The target was an NADPH-dependent FMN reductase-like domain-containing protein from a Caldilineaceae bacterium: MAYLVISCSLKPESRSRILAKDFQNSLEDLNKKTVWLDLAKRDLPMCDGDSVYSLPVVTEMGKLVKDADGILIAGPVYNYDLNAVAKNFVELTGSAWQNQVVAFLLAAGGDGSFMSPMSFANSLMLDFRCIVIPRFVYATSKSFSSNGDVSLEIKERIDELAATLVKVSRALKS

The starting design was a 65-residue minibinder: GASVYVFLEVFEESMEEVADEASEEELRMGLEMFMEQVRFLLEDDPEEAAEIIEEAEEVYEEVRS

Predicted starting complex, target first:
């Protein structure tokens, strides 16, 4: 089994994708298997509540979520939430999220949004009894150098988040 | 059980880390989410759930004071 790292950004050059890759590396440094899922690289349909559930790509996505040891959701902050493709991904995969342990890793333009995934997290908790790691990593433009490198502070928070996801997932899925 | 105390420890550390950054509303939302998660993790042991929730509420009050 493996930890699922989901990159939700659709941008070709994405700050949240950089963070997600650093998180994946942190898990691998802890000797954990990872699965990388870039939603920009998957041609997923908009959920219609009907026929799309039968598509092989949707079934495949549901299996990745269901089989995960723990899940990292990384994305941009849009309107105090994740982007629409992240919501659509949950709509498509539905009950595969049941009892999953989830962490959030966010990139935003401004300072006031570190709790912005709370609406998304509440939906996962209420619909699927997800356990949400309460340690949210939130980066802004100040968190990146001109070369796009992540600051040491954020890298340390990513390392802590990866260790926490492993610790909680192992404790709760025993 | 004992595994839920690991989750409580993570919650307590997280509240302390964000105390100076989070608004009062954000701290309260974090507490309410944690309490609900404990209730479903310990749905078969509501007395233990209440004990863990009480401890989480004490940390919330300490952090906001």

The site combined a hydrophobic surface, including target F114, M115, M118, M125, I131, V132 and P134, with the basic residues R129, R135, R157 and K167. Two binder helices covered the hydrophobic surface, while binder glutamates paired with the positive charges. Below, residues numbered up to 65 belong to the binder, and all higher numbers to the target.

All structures and binding effects described here were computed rather than measured. Each candidate was built from the baseline, the best design so far, and compared with it.

The first mutation, M33L, lowered predicted affinity. On helix 2, M33 had packed against target M118, A121, M125 and V132. Leucine kept only the two methionine contacts, and binder S14 lost its contact with P134. The shorter, branched side chain apparently filled this space less well.

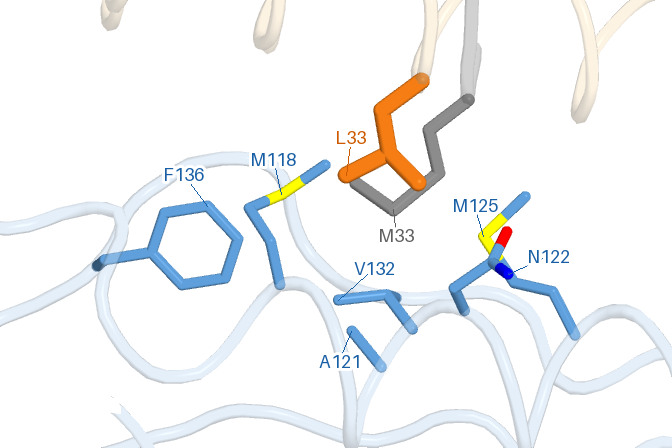
M33L beside target M118, A121, M125 and V132, with the old side chain gray, the new one orange and target residues blue. In every panel, a dashed line is a polar contact in that particular model; some don't hold up in repeat predictions, and the text doesn't count them.

Q37M+F40D+L41N was a heavy loss for predicted binding. These helix 2 residues had covered target M125, R129, I131 and L172, with Q37 hydrogen-bonding to the backbone of V132. The candidate could not be placed reliably on the target. Removing an amide and two hydrophobic side chains offered several possible causes, which could not be separated here.

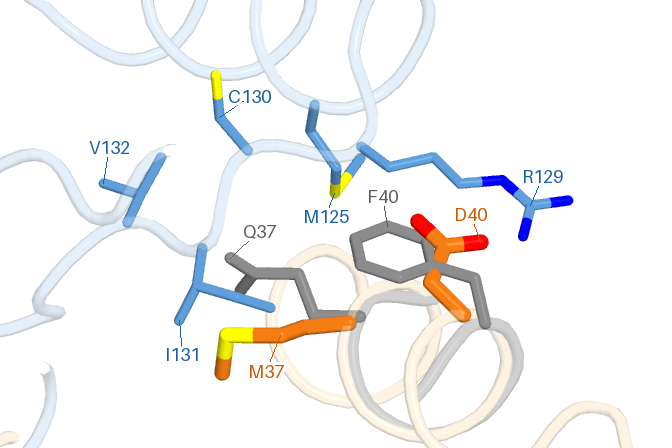
Q37M and F40D overlaid on the baseline pose, near target M125, R129, I131 and V132.

With F7A+F40Y, the modelled grip was far looser than before. On helix 1, F7 had rested against target I131, whereas alanine made no lasting contact. Y40 retained the packing on M125 and R129. This pointed toward the lost bulk at position 7, although neither mutation was tested alone.

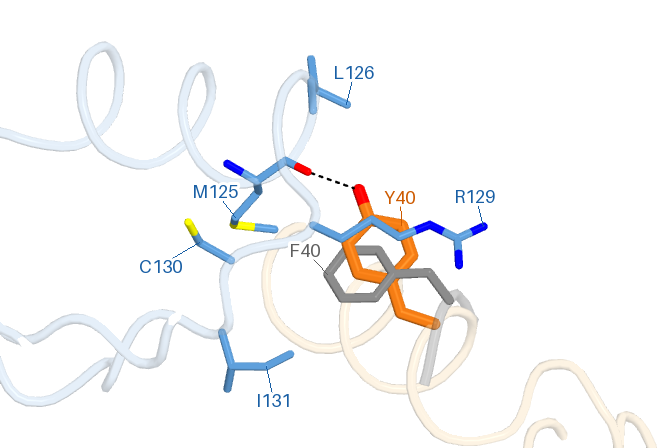
F40Y beside target M125, L126 and R129.

V10Y+E21F+F40Y was expected to bind much less tightly than the baseline. V10 had fitted against target P134, T164 and V168, and loop residue E21 had formed a salt bridge with R157. Tyrosine may have crowded the valine's space, and phenylalanine could not replace the charge pair. No dependable binding geometry emerged to check these ideas or the role of Y40.

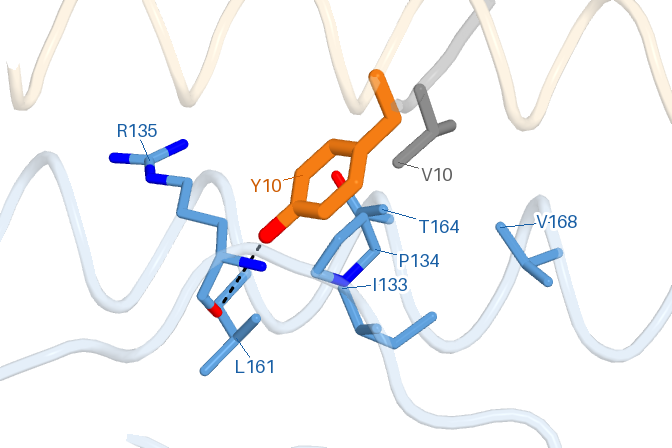
V10Y among target P134, T164 and V168.

Next to the baseline, Q37W was predicted to bind far worse. Glutamine had both packed against target M125 and I131 and bonded to the V132 backbone; with tryptophan, the binder's placement became uncertain. A large, rigid ring probably could not reproduce the fit and hydrogen bond of a slender amide.

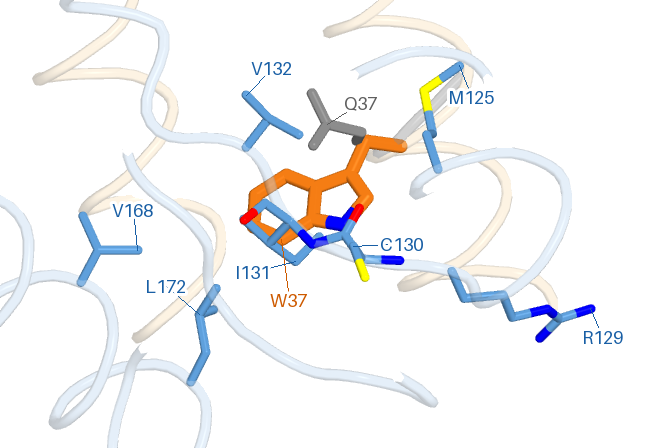
Q37W superimposed on the baseline pose, beside target M125, I131 and V132.

E9Q+E36D reduced computed affinity. On helix 1, neutral Q9 gave up the salt bridge to target K167. On helix 2, the shorter D36 only grazed M125, and binder F40 also lost its packing there. Lost charge pairing and reduced coverage of M125 could each have contributed.

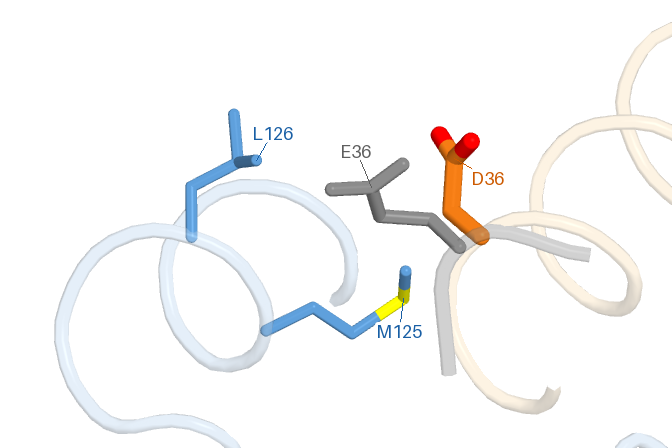
E36D beside target M125 and L126.

E36R was roughly neutral for predicted binding. Arginine preserved the packing against target M125 and added a hydrogen bond to N122. Helix 1 meanwhile gained some contacts and lost others, so the changes may have offset one another. The baseline kept E36.

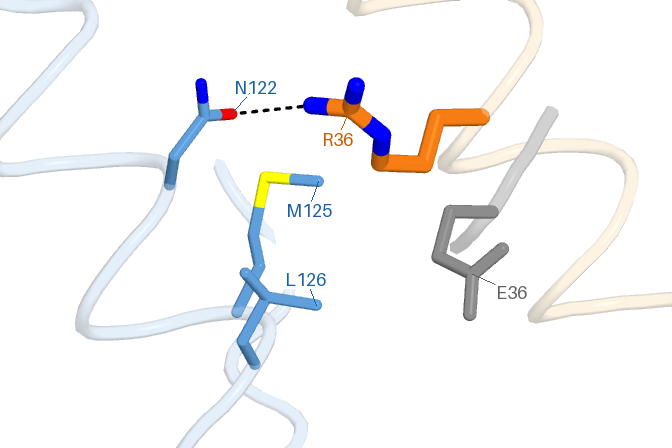
E36R with target N122, M125 and L126.

E17L+V18A+E36P loosened the modelled grip. L17 lost the salt bridge to target R135, A18 no longer reached F114, and P36 left M125. The binder's E13 salt bridge and A22 packing also disappeared. Proline, which lacks a backbone amide hydrogen, may additionally have disturbed helix 2.

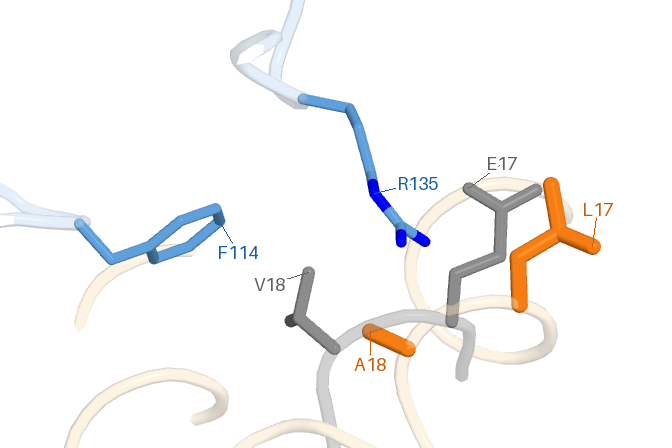
E17L and V18A near target F114 and R135.

V18F was expected to bind about as well as the baseline and was not retained. The ring kept this helix 1 position against target F114 and also reached R157, but the added contact brought no clear benefit.

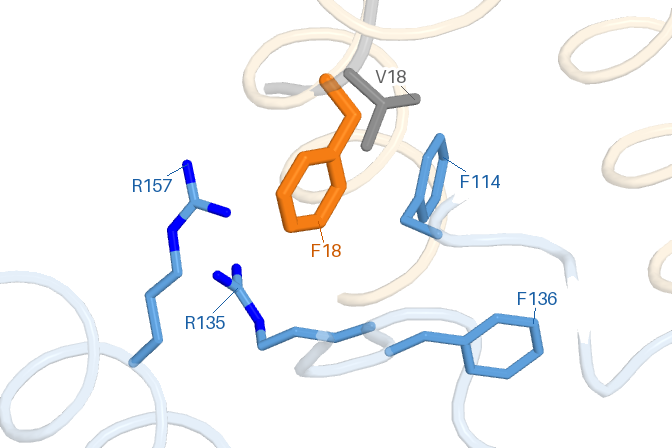
V18F beside target F114, R135, F136 and R157.

Compared with the baseline, E13D+E21Q+E36Q bound worse in the prediction. Q36 still lay against target M125, but the salt bridges from position 13 to R135 and position 21 to R157 were gone. Aspartate kept the charge with less reach, and glutamine kept the reach without the charge, suggesting that these pairings needed both.

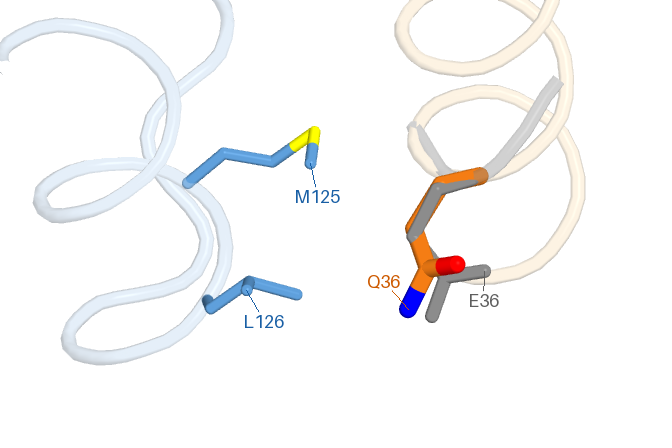
E36Q next to target M125 and L126.

E13Y+M33L sharply lowered predicted affinity. It removed an acidic partner of target R135 and repeated the leucine substitution that had reduced packing on A121 and V132. The two costs may have compounded, but the complex was too uncertain for new contacts to be assigned.

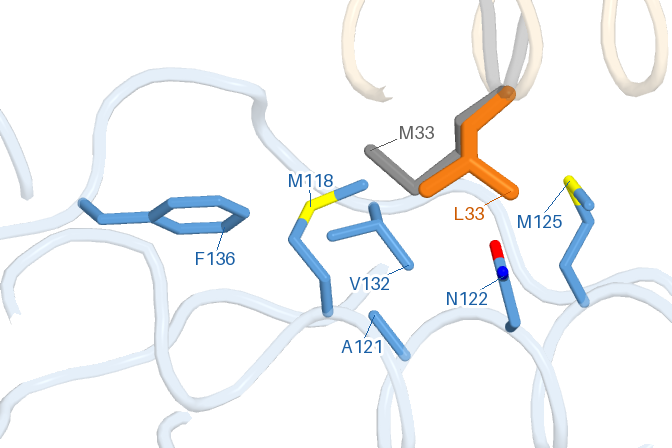
M33L overlaid on the baseline pose, among target M118, A121, M125 and V132.

M29Q+G30L+M33L was a gain for predicted binding and became the baseline. On helix 2, G30 had scarcely reached the target, whereas L30 packed against M115 and F136. Q29 made only light contact with M115 and M118, giving up methionine's packing on the latter, while L33 touched M118, M125 and V132.

Because M33L alone had been unfavorable, its neighbors evidently mattered. Leucine at position 30 plausibly filled an empty hydrophobic space and supported the helix better than glycine, although its contribution was not isolated.

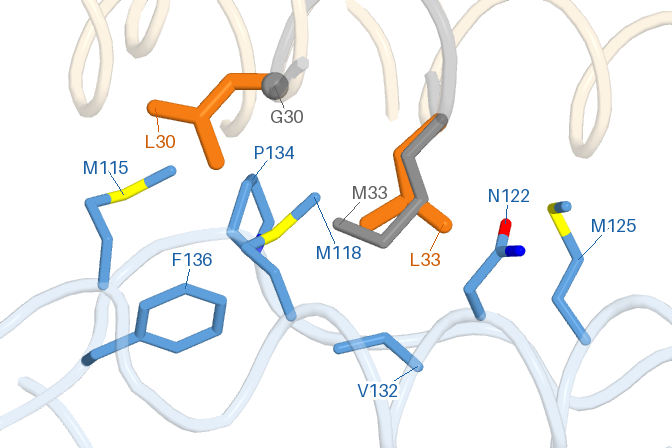
M33L and G30L with target M115, M118, M125, V132 and F136.

F7L tightened the modelled grip and was carried forward. Leucine retained the baseline's contacts with target I131 and V168 and added P134. Binder S14 exchanged packing on P134 for a hydrogen bond to its backbone, and S3 reached L172, although V10 and E26 each lost some packing. Unlike the earlier alanine, leucine seemed large enough to hold this patch, and it may have let helix 1 settle better than phenylalanine did.

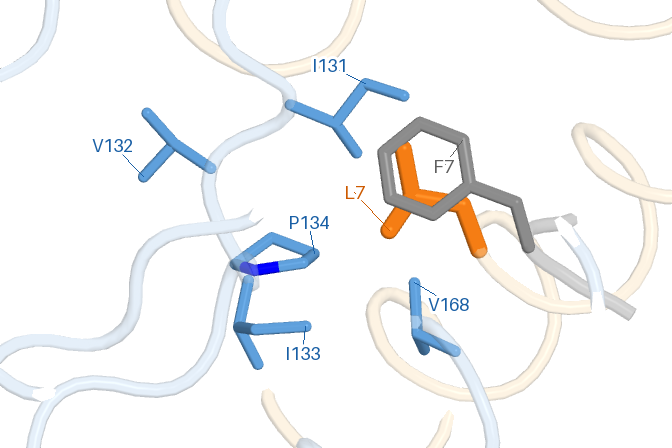
F7L beside target I131, P134 and V168.

Q37G was expected to bind far less tightly than the new baseline. Glycine removed the side chain that packed against target M125, I131 and V132 and bonded to the V132 backbone, and no reliable docked arrangement remained. Together with Q37W, this suggested that glutamine's particular shape and polarity mattered.

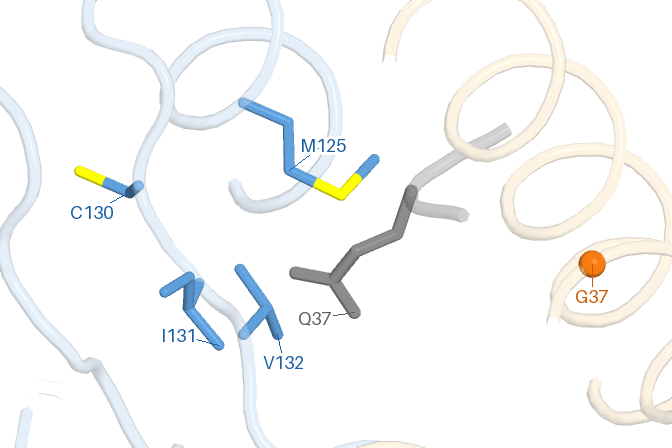
Q37G superimposed on the baseline pose, near target M125, C130, I131 and V132.

Next to the baseline, E36R+F40M was predicted to bind better, and both mutations were kept. E36 had by now only skimmed the target; R36 hydrogen-bonded to N122 and lay against M125. M40 traded phenylalanine's contact with L126 for packing on M125 and R129, preserving the hydrogen bond from its own backbone to R129. Binder Q37 gained a bond to the C130 backbone while losing its packing on V132.

E36R had been neutral on the starting design, so the gain may have come from the flexible methionine, from the pairing, or from the altered surroundings.

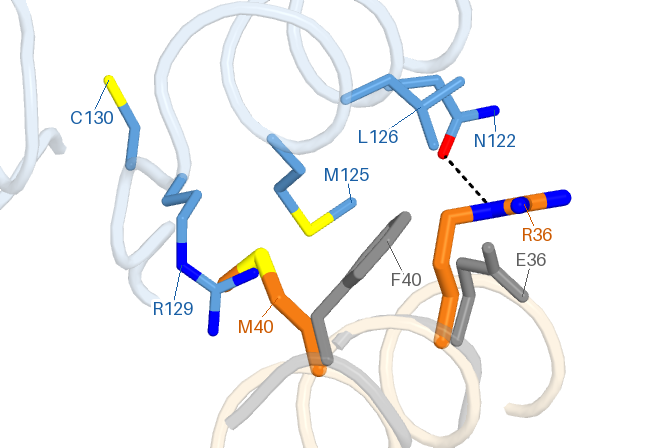
F40M and E36R with target N122, M125, L126 and R129.

F11Y+L33Y+L41Y decreased computed affinity. Y11 still met target P134, and Y41 added L172 to its I131 contact. Y33 kept A121 but exchanged M125 and F136 for V132. Elsewhere, hydrogen bonds from binder Q29 to Y80 and Q37 to C130 disappeared. The bulkier phenolic side chains may have shifted helix 2, though no single one could be blamed.

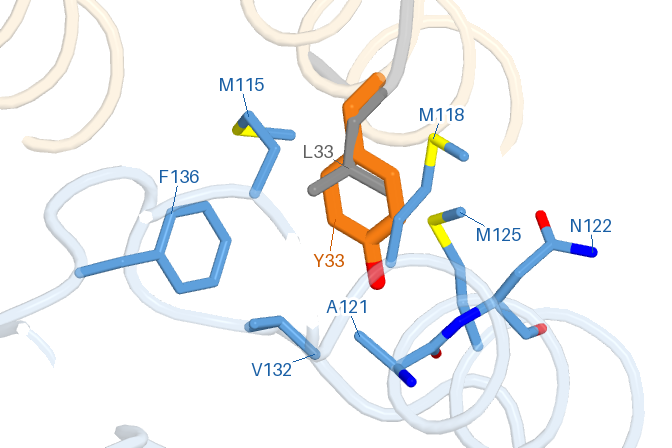
L33Y among target A121, M125, V132 and F136.

E43Q was about neutral for predicted binding and was not adopted. This loop residue lost its salt bridge to target R129, which glutamine merely brushed. The pair apparently contributed little, as can happen when water competes for surface charges.

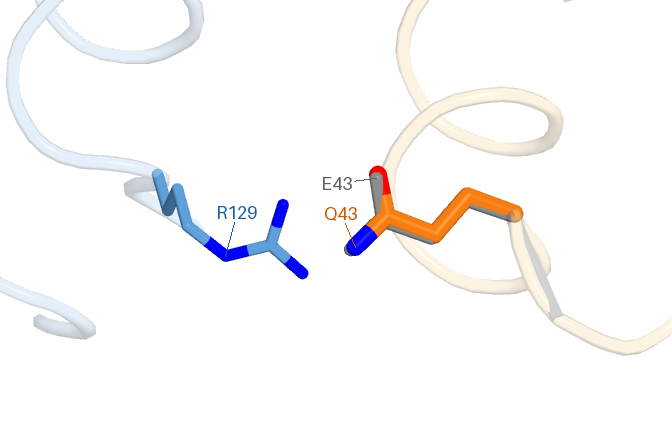
E43Q beside target R129.

The best design overall carried F7L+M29Q+G30L+M33L+E36R+F40M. It had a confidently modelled interface and was predicted to bind far better than the start: GASVYVLLEVFEESMEEVADEASEEELRQLLELFMRQVRMLLEDDPEEAAEIIEEAEEVYEEVRS

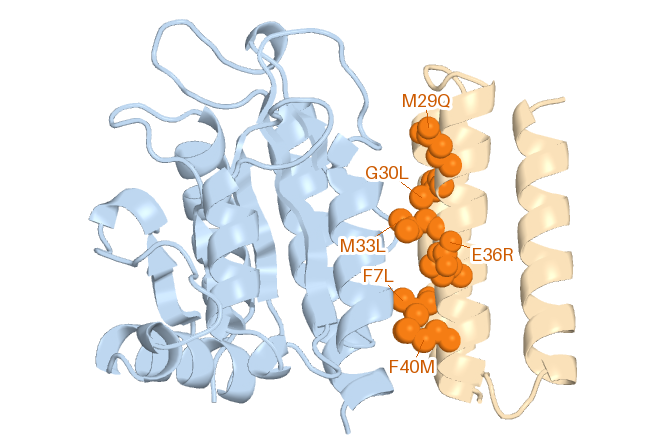
The final complex, with the target pale blue, the binder pale orange and side chains that differ from the start as orange spheres.

For this target, the predictions favored medium-sized aliphatic side chains across the hydrophobic surface: binder L7 against I131, V168 and L172, V10 against P134 and T164, L30 against M115 and P134, and M40 against M125 and R129. L33, covering A121, M125 and F136, was favored only together with Q29 and L30. The clearest polar preference was Q37, which bonded to the target backbone at C130 and V132. Around it, Q29 and R36 supplied hydrogen bonds to Y80 and N122.

The predictions also favored keeping glutamates at binder positions 9, 13, 17 and 21 opposite target K167, R135 and R157, although that evidence came from combined mutations; the charge at 43 appeared dispensable. The changes to avoid were replacing Q37 and, less certainly, trimming position 7 to alanine, making positions 40 and 41 small and polar, or introducing tyrosines into the closely packed parts of the interface.